# Fitting a nanobody to the surface of a helicase

The surface this nanobody covers is a patch of helices and adjoining loops on a DEAD/DEAH box helicase from Mesorhizobium. It mixes hydrophobic side chains, accessible backbone and charged residues. All structures here are predicted, and every change in binding comes from a computer model's assessment of them, with nothing measured.

The target sequence: MVIAFAGQRWRIASVDDRSKVLEVERHRSGKIPQFDNVMSEPVHDRLSAEMRAVLEGGDIPAYLDAAAADFLGQGREAYLELGLRQTRFLPAGKDTHVLTWRGTEANAVLAFTMVSAGLECAAHEVGVTVLETTPGEAEAVLRQVAERPPDIQSISEFVENLETARFDGMVPERLLRRLWAKARGNIGKEIGAIAGGLFDQRG

The starting nanobody: DVQLVESGGGVVQPGGSLRLSCVASGYLVSKGTSGWYRQAPGKEREKVAHIAIYGFTIYADSAKGRFTISRDESKNTVYLQMNSLRPEDTAAYYCRARNALRREDYWGQGTLVTVSS

Structure prediction before any mutation:
């Protein structure tokens, strides 16, 4: 599973439930990760929103041991240092991280929307990364998406890796795209609002 | 066979304007992403602007507010209107057309723009 934290992409290397340790490695691939190492479930909007709320808070829950509390403190410090309260757009070398703080499905639809705009883009757990694109360029495209979002069927034309089940290889590609789009109709109706929300409440 | 033929380059004074054209054949500008890149002597080729299949536009920071990309599907042509030109805009300008899903990527031969007093 690849996750974004502090403007970097990370791959979960192991989880030890008894020690409550999450080991991570820096990940530089632009591919959308689909690893079953720890969790097979998508990240829902609520989990992403709760992660953001925890980073913006100041409480240290009493159930955290000293190591976990220190890790939370480091995360909060990085959140403040990167200015994430004020911006959803982080430069990362030639790339830009766009922090939607939405779930996996919303980020995937947004990533393919950016691909339809002629960009290379990969989704992750808290947003998307737009390759070889400056923050200003990414903002400009996302404002256009907010103003005139493409419909979900049009976005589906840019979807790769449609085969997610054992029998998908037996189905014509055009039907797979229609099924993909049908499953995401609600997100498709909201893609403009998702893009527009990146410019809300700067402080 | 795909061909992209640029025209409209030339010599212009600072503050002037030029319109570049890229006429495509063997490729429909309405079905992919088309745009303009430039390369000044001794520098890497850099993006100037592009227009995507559904009309999304992207401008490099150096081009914003001064340059406008557009296309005319009936003439299968992509345009770059360049206003308020500066000496720093002096470069060879290349048309690029691509369809990432079909792994198609085409370049024109280039047209020279010189901005000098």

Numbering runs sequentially along each chain, with no antibody scheme. The nanobody's second binding loop, CDR2, supplies most of the starting contacts, CDR3 reaches target G118 and F158, and framework residue K47 forms a salt bridge with target E137. Each round makes replacements in the best nanobody so far, called the reference, and is compared with it.

## CDR2 and the neighbouring loops

What happens when CDR2 takes A52L, F56M and T57N? The modelled interaction gets much weaker. In the reference, A52 rests on target A117, F56 lies across target A117, Q144, V145 and P150, and the T57 backbone hydrogen-bonds to target Q144. The variant cannot be placed reliably, leaving the cause unclear.

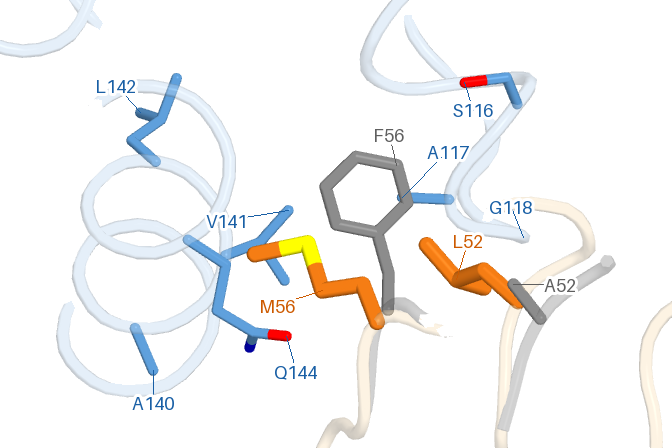
F56M and A52L are overlaid on the reference pose near target A117, V141 and Q144, with old side chains gray, new ones orange and target residues blue. Each close-up shows one of several predicted models, with close polar atoms joined by dashes; the text counts only contacts that most of the models share.

How do I53T and Y54R fare in the same loop? They are predicted to impair binding severely. I53 and Y54 both lean on target F158, whereas T53 only grazes it and R54 instead meets target P150 and hydrogen-bonds to S154. Losing hydrophobic cover over the phenyl ring is a plausible cost.

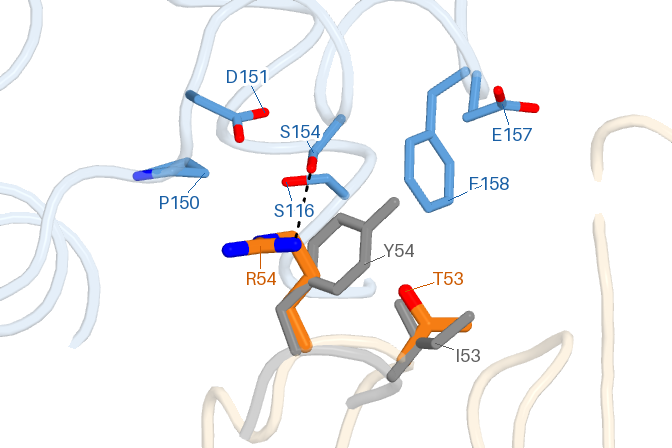
Y54R and I53T appear beside target S116, P150, S154 and F158.

What about Y54F, with R98F and L101F in CDR3? The modelled interaction weakens. F54 keeps the ring contacts but has no hydroxyl to bond with the target's S154 backbone. Binder positions 98 and 50 also lose their hydrogen bonds to the backbone of target G118 and A117. F101 reaches more surface, apparently without compensating.

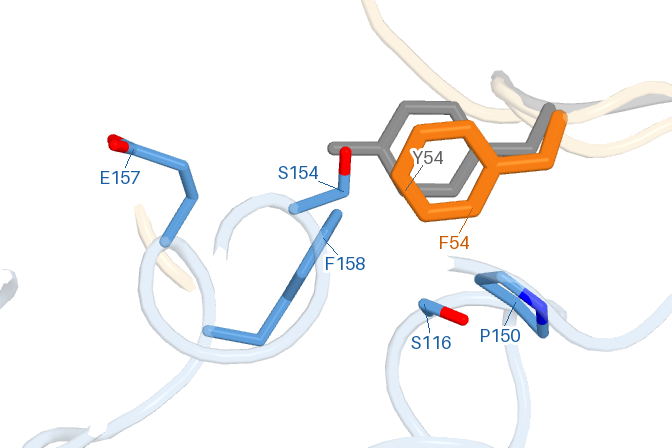
Y54F is shown with target S116, P150, S154 and F158.

Does pairing T33L in CDR1 with R98Y help? No, it is predicted to impair binding. L33 settles against target G118, but Y98 finds no lasting contact. Hydrogen bonds to the target backbone at A117, G118 and S154 disappear, which may outweigh the added packing.

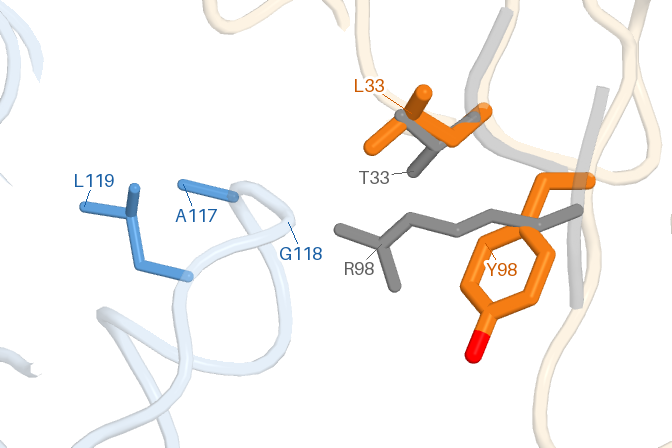
T33L and R98Y are drawn with target A117, G118 and L119.

Can CDR2 accommodate Y54A and F56L? The modelled interaction becomes far weaker, and no dependable bound arrangement emerges. The original rings together span the target from A117 to F158, so smaller side chains probably leave that surface poorly filled.

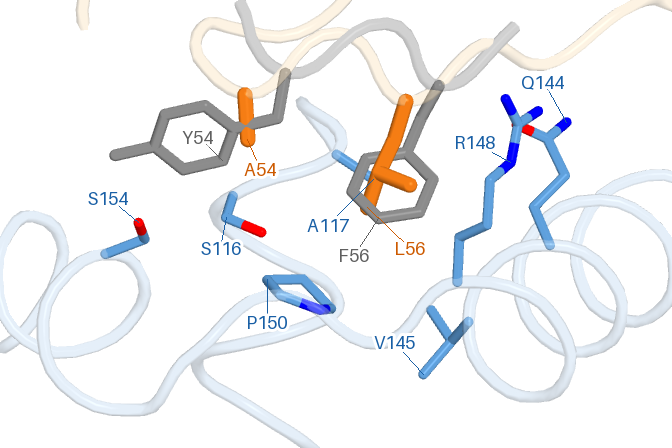
F56L and Y54A appear near target A117, V145, P150 and S154.

What do I58P in CDR2 and L101T in CDR3 do? Binding is predicted to suffer greatly. I58 normally covers target L119, E137 and V141, while L101 touches target F158. The new contacts are uncertain, but both replacements shrink hydrophobic side chains, and proline may also distort the backbone.

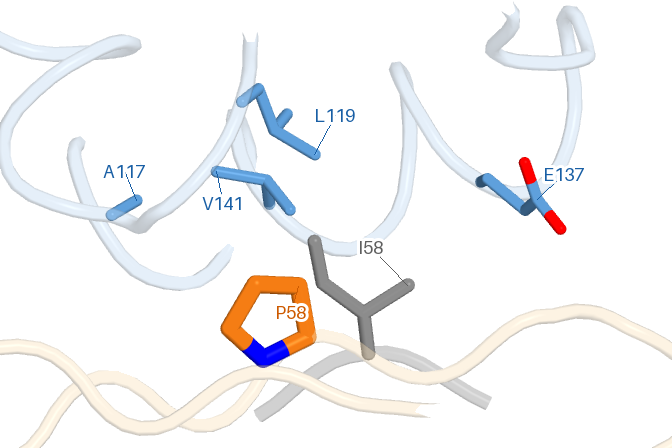
I58P is shown beside target L119, E137 and V141.

How does the combination of A52S, F56M and L101F perform? It makes the modelled interaction much weaker, with no trustworthy placement. Serine adds polarity beside target A117, and flexible methionine replaces the flat ring over target V145. Either could hurt, as could extra bulk beside target F158.

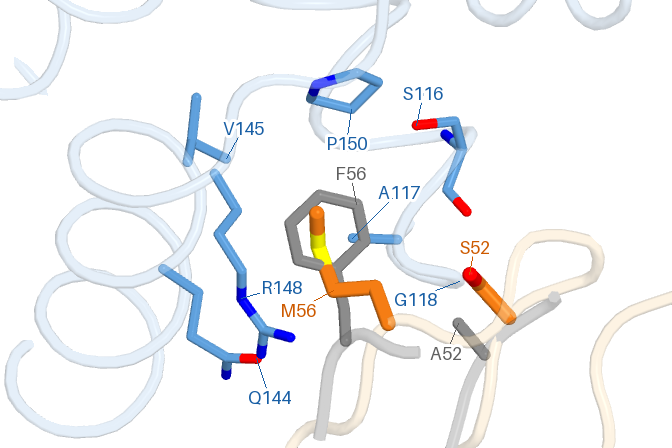
F56M and A52S are drawn near target A117, Q144 and V145.

Are Y54L and T57L a useful pair? They are predicted to impair binding. L54 still touches target F158 but gives up S116 and S154. L57 retains the hydrogen bond to target Q144, which uses the binder's backbone, so position 54 is the likelier source of the loss.

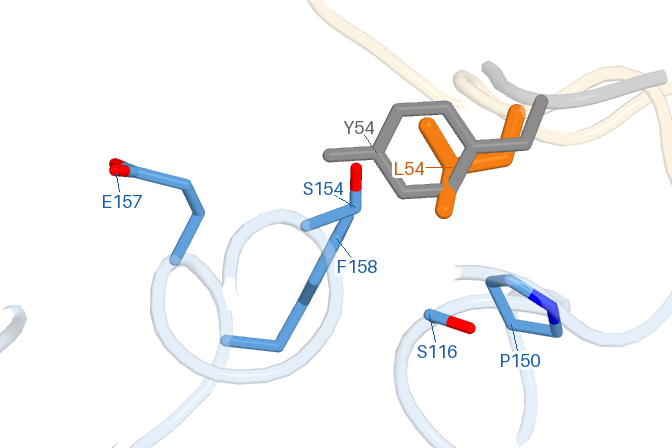
Y54L appears with target S116, S154 and F158.

What if the replacements are polar: Y54N, T57S and L101D? The modelled interaction weakens sharply, and the nanobody has no convincing position. Y54 and L101 both contact target F158 in the reference, and an amide and a carboxylate are probably poor partners for that nonpolar ring.

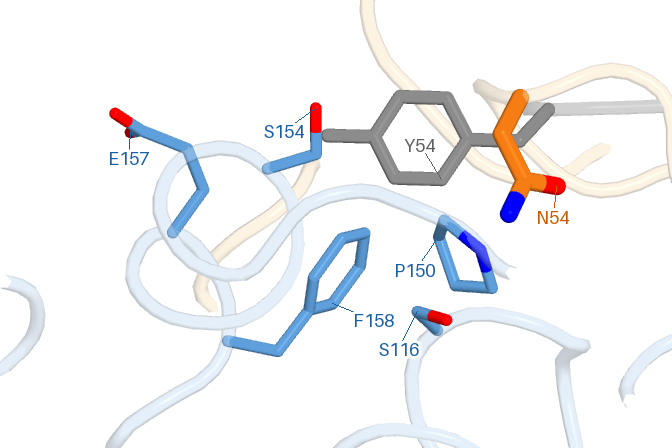
Y54N is shown near target P150, S154 and F158.

## CDR3 and the contacts around position 56

Where do F56Y in CDR2 and R98H and A100V in CDR3 lead? They are predicted to improve binding, and all three enter the reference. Y56 keeps a ring against target A117, Q144 and V145 and adds a hydrogen bond to the R148 backbone, presumably through its hydroxyl. H98 preserves the bond to the target's G118 backbone. V100 reaches target V115 and E120, where alanine has no lasting contact. Binder T33 and L101 also pick up target G118 and E160, respectively. Modest extensions of an existing fit seem to pay, though no single replacement can take the credit.

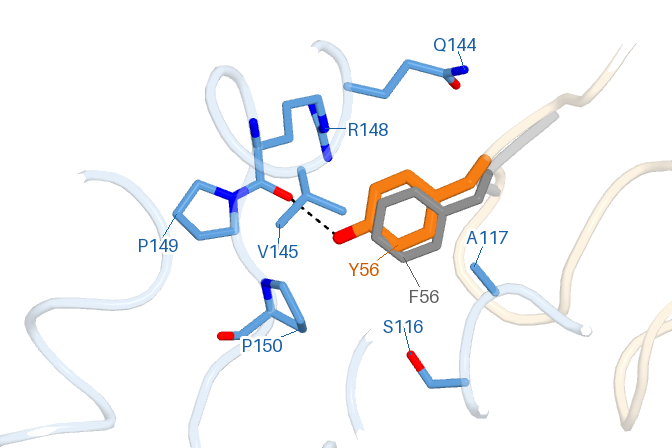
F56Y is drawn with target A117, Q144, V145 and R148.

How does this reference respond to H50R in CDR2, plus V100F and R103S in CDR3? Its modelled interaction gets weaker. F100 loses valine's contacts, perhaps because the ring fits poorly, and positions 50 and 98 lose their bonds to the target backbone. Position 103 has no steady contact in either design.

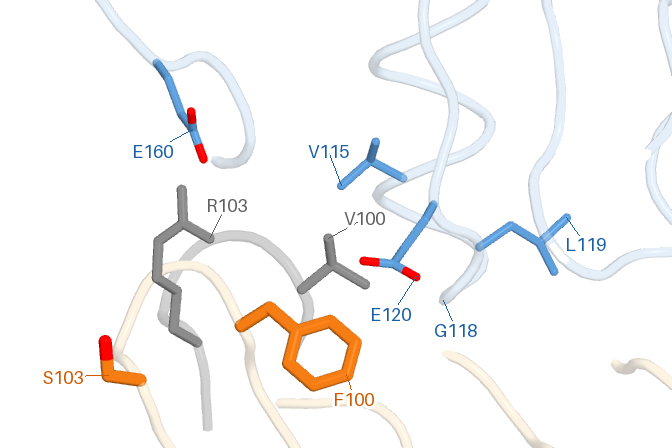
V100F and R103S appear with target V115, E120 and E160.

What comes of G55D and Y56H in CDR2? The pair is predicted to impair binding heavily, and the bound geometry is uncertain. Aspartate adds bulk and charge where glycine just brushes target Q144. Histidine's smaller, more polar ring may also cover target A117 and V145 less well.

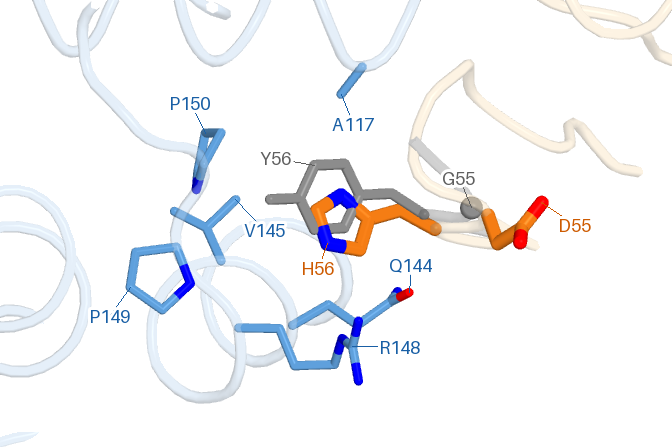
Y56H and G55D are overlaid on the reference pose beside target Q144, V145 and R148.

And H50Y together with Y56I? The modelled interaction is far weaker, with no reliable complex to inspect. Isoleucine lacks the ring and hydroxyl that Y56 presents to target V145 and R148, while tyrosine at position 50 might crowd target A117 and G118.

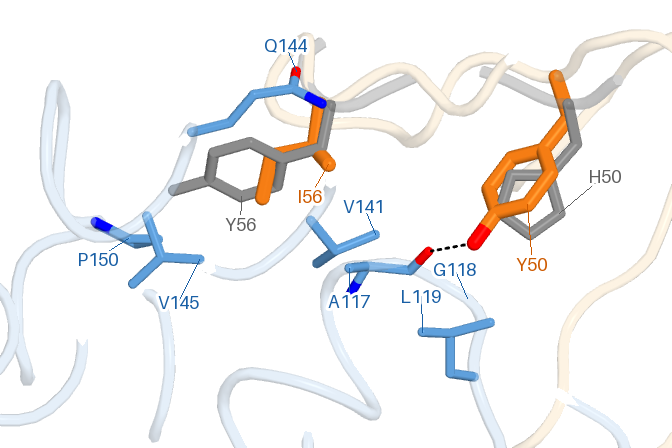
Y56I and H50Y are shown near target A117, G118 and V145.

## The target surface around A117 and F158

What is the effect of H50L and Y54S? Predicted binding is greatly impaired. L50 cannot reproduce histidine's hydrogen bond to the target's A117 backbone, and S54 loses steady contact altogether, probably because it is too short. A new bond from binder K47 to the backbone of target E132 does not rescue the design.

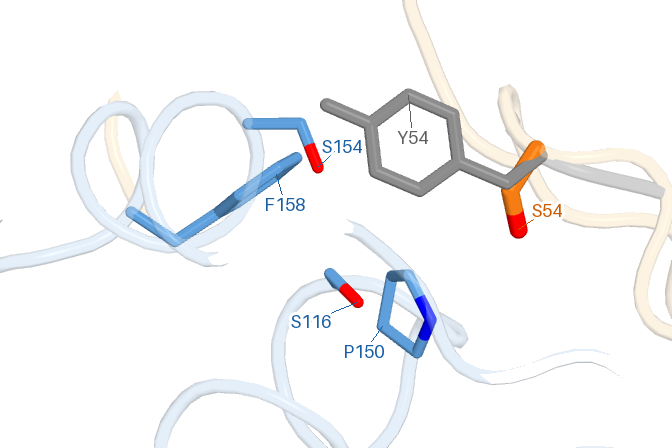
Y54S appears beside target S116, S154 and F158.

Does the interface take Y54W and Y59F in CDR2, along with R103L? The modelled interaction gets much weaker. Yet W54 lies against target S116, P150, S154 and F158, exchanging the S154 backbone bond for one to S116. F59 and L103 only skim the target. These contacts do not explain so large a loss.

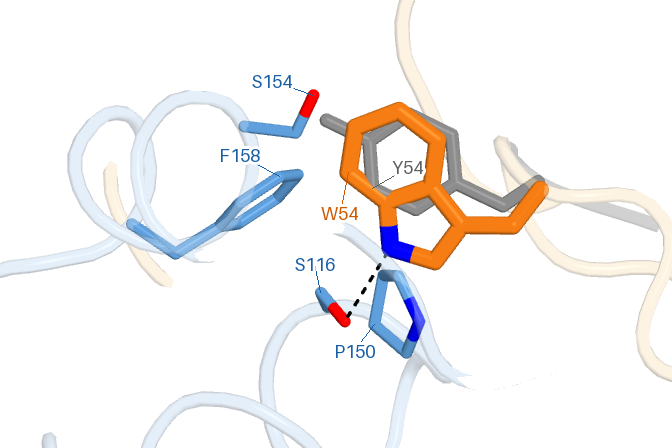
Y54W is drawn with target S116, P150, S154 and F158.

What follows from T33V, T57L and H98Y, one in each loop? They are predicted to impair binding. L57 keeps its backbone bond to target Q144, but V33 and Y98 make only glancing contact with target G118. Hydrogen bonds to the target backbone at A117, G118 and S154 vanish, as in the earlier Y98 variant, suggesting that this large ring disturbs the fit.

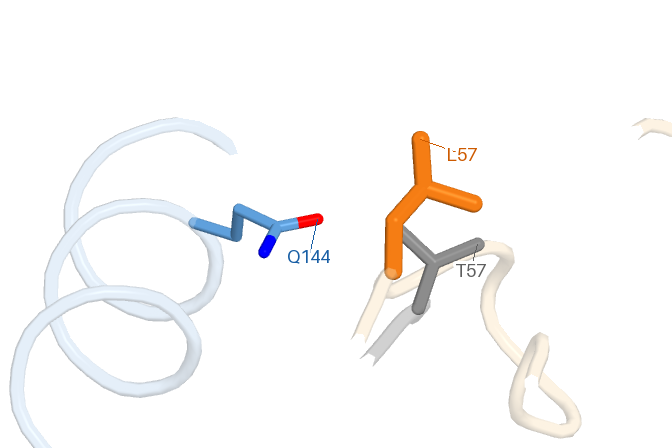
T57L is shown next to target Q144.

How do A52L and I53N work together in CDR2? The modelled interaction gets stronger, and both join the reference. The nanobody shifts, with position 52 moving from target A117 to the hydrophobic L119 and V141. N53 stays against target F158 and hydrogen-bonds to the S116 backbone, while its own backbone pairs with that of target A117. Binder Y54 gains bonds to target S116 and R148, though H50 and T33 lose their contacts. A52L also appears in the much poorer first round, so its value probably depends on its neighbours.

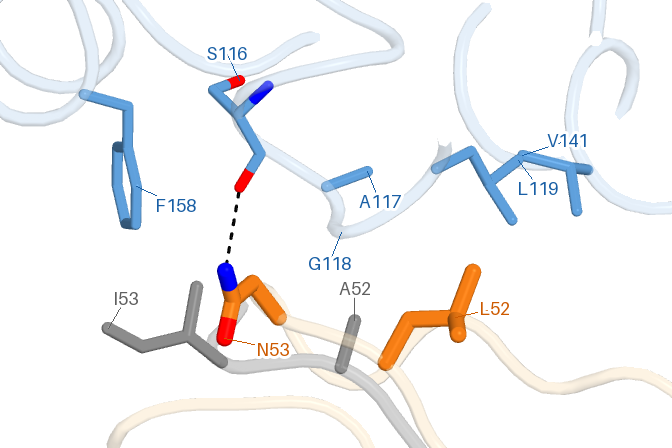
I53N and A52L appear with target S116, A117, L119, V141 and F158.

## The whole interface

The best design carries A52L, I53N, F56Y, R98H and A100V, and its modelled interaction is far stronger than the starting nanobody's.

Its sequence: DVQLVESGGGVVQPGGSLRLSCVASGYLVSKGTSGWYRQAPGKEREKVAHILNYGYTIYADSAKGRFTISRDESKNTVYLQMNSLRPEDTAAYYCRAHNVLRREDYWGQGTLVTVSS

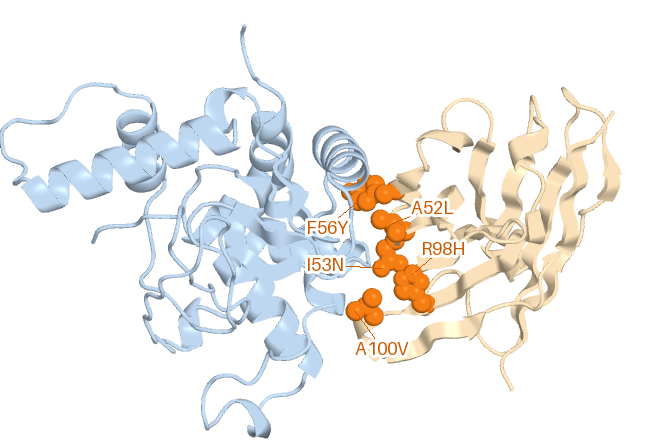
The final complex shows the target in pale blue and the nanobody in pale orange, with side chains changed from the start as orange spheres.

The predictions favor a CDR2 that combines hydrophobic packing with hydrogen bonds to the target's backbone. Aliphatic L52 and I58 cover the area around target V141, while the small amide N53 engages target S116 and A117. Y54 and Y56 each supply a flat ring and a hydroxyl, and position 57 holds target Q144 through its backbone. Around this core, positive K47 pairs with target E137, and medium-sized hydrophobic V100 and L101 cover target E120, V115 and F158.

The predictions argue against replacing Y54, using anything tried at position 56 besides phenylalanine or tyrosine, or putting either of those rings at 98. Aspartate at 55, proline at 58, phenylalanine at 100 and polar residues at 101 also appear only in poorer designs. Because every round combines replacements, these preferences are inferred from patterns across variants.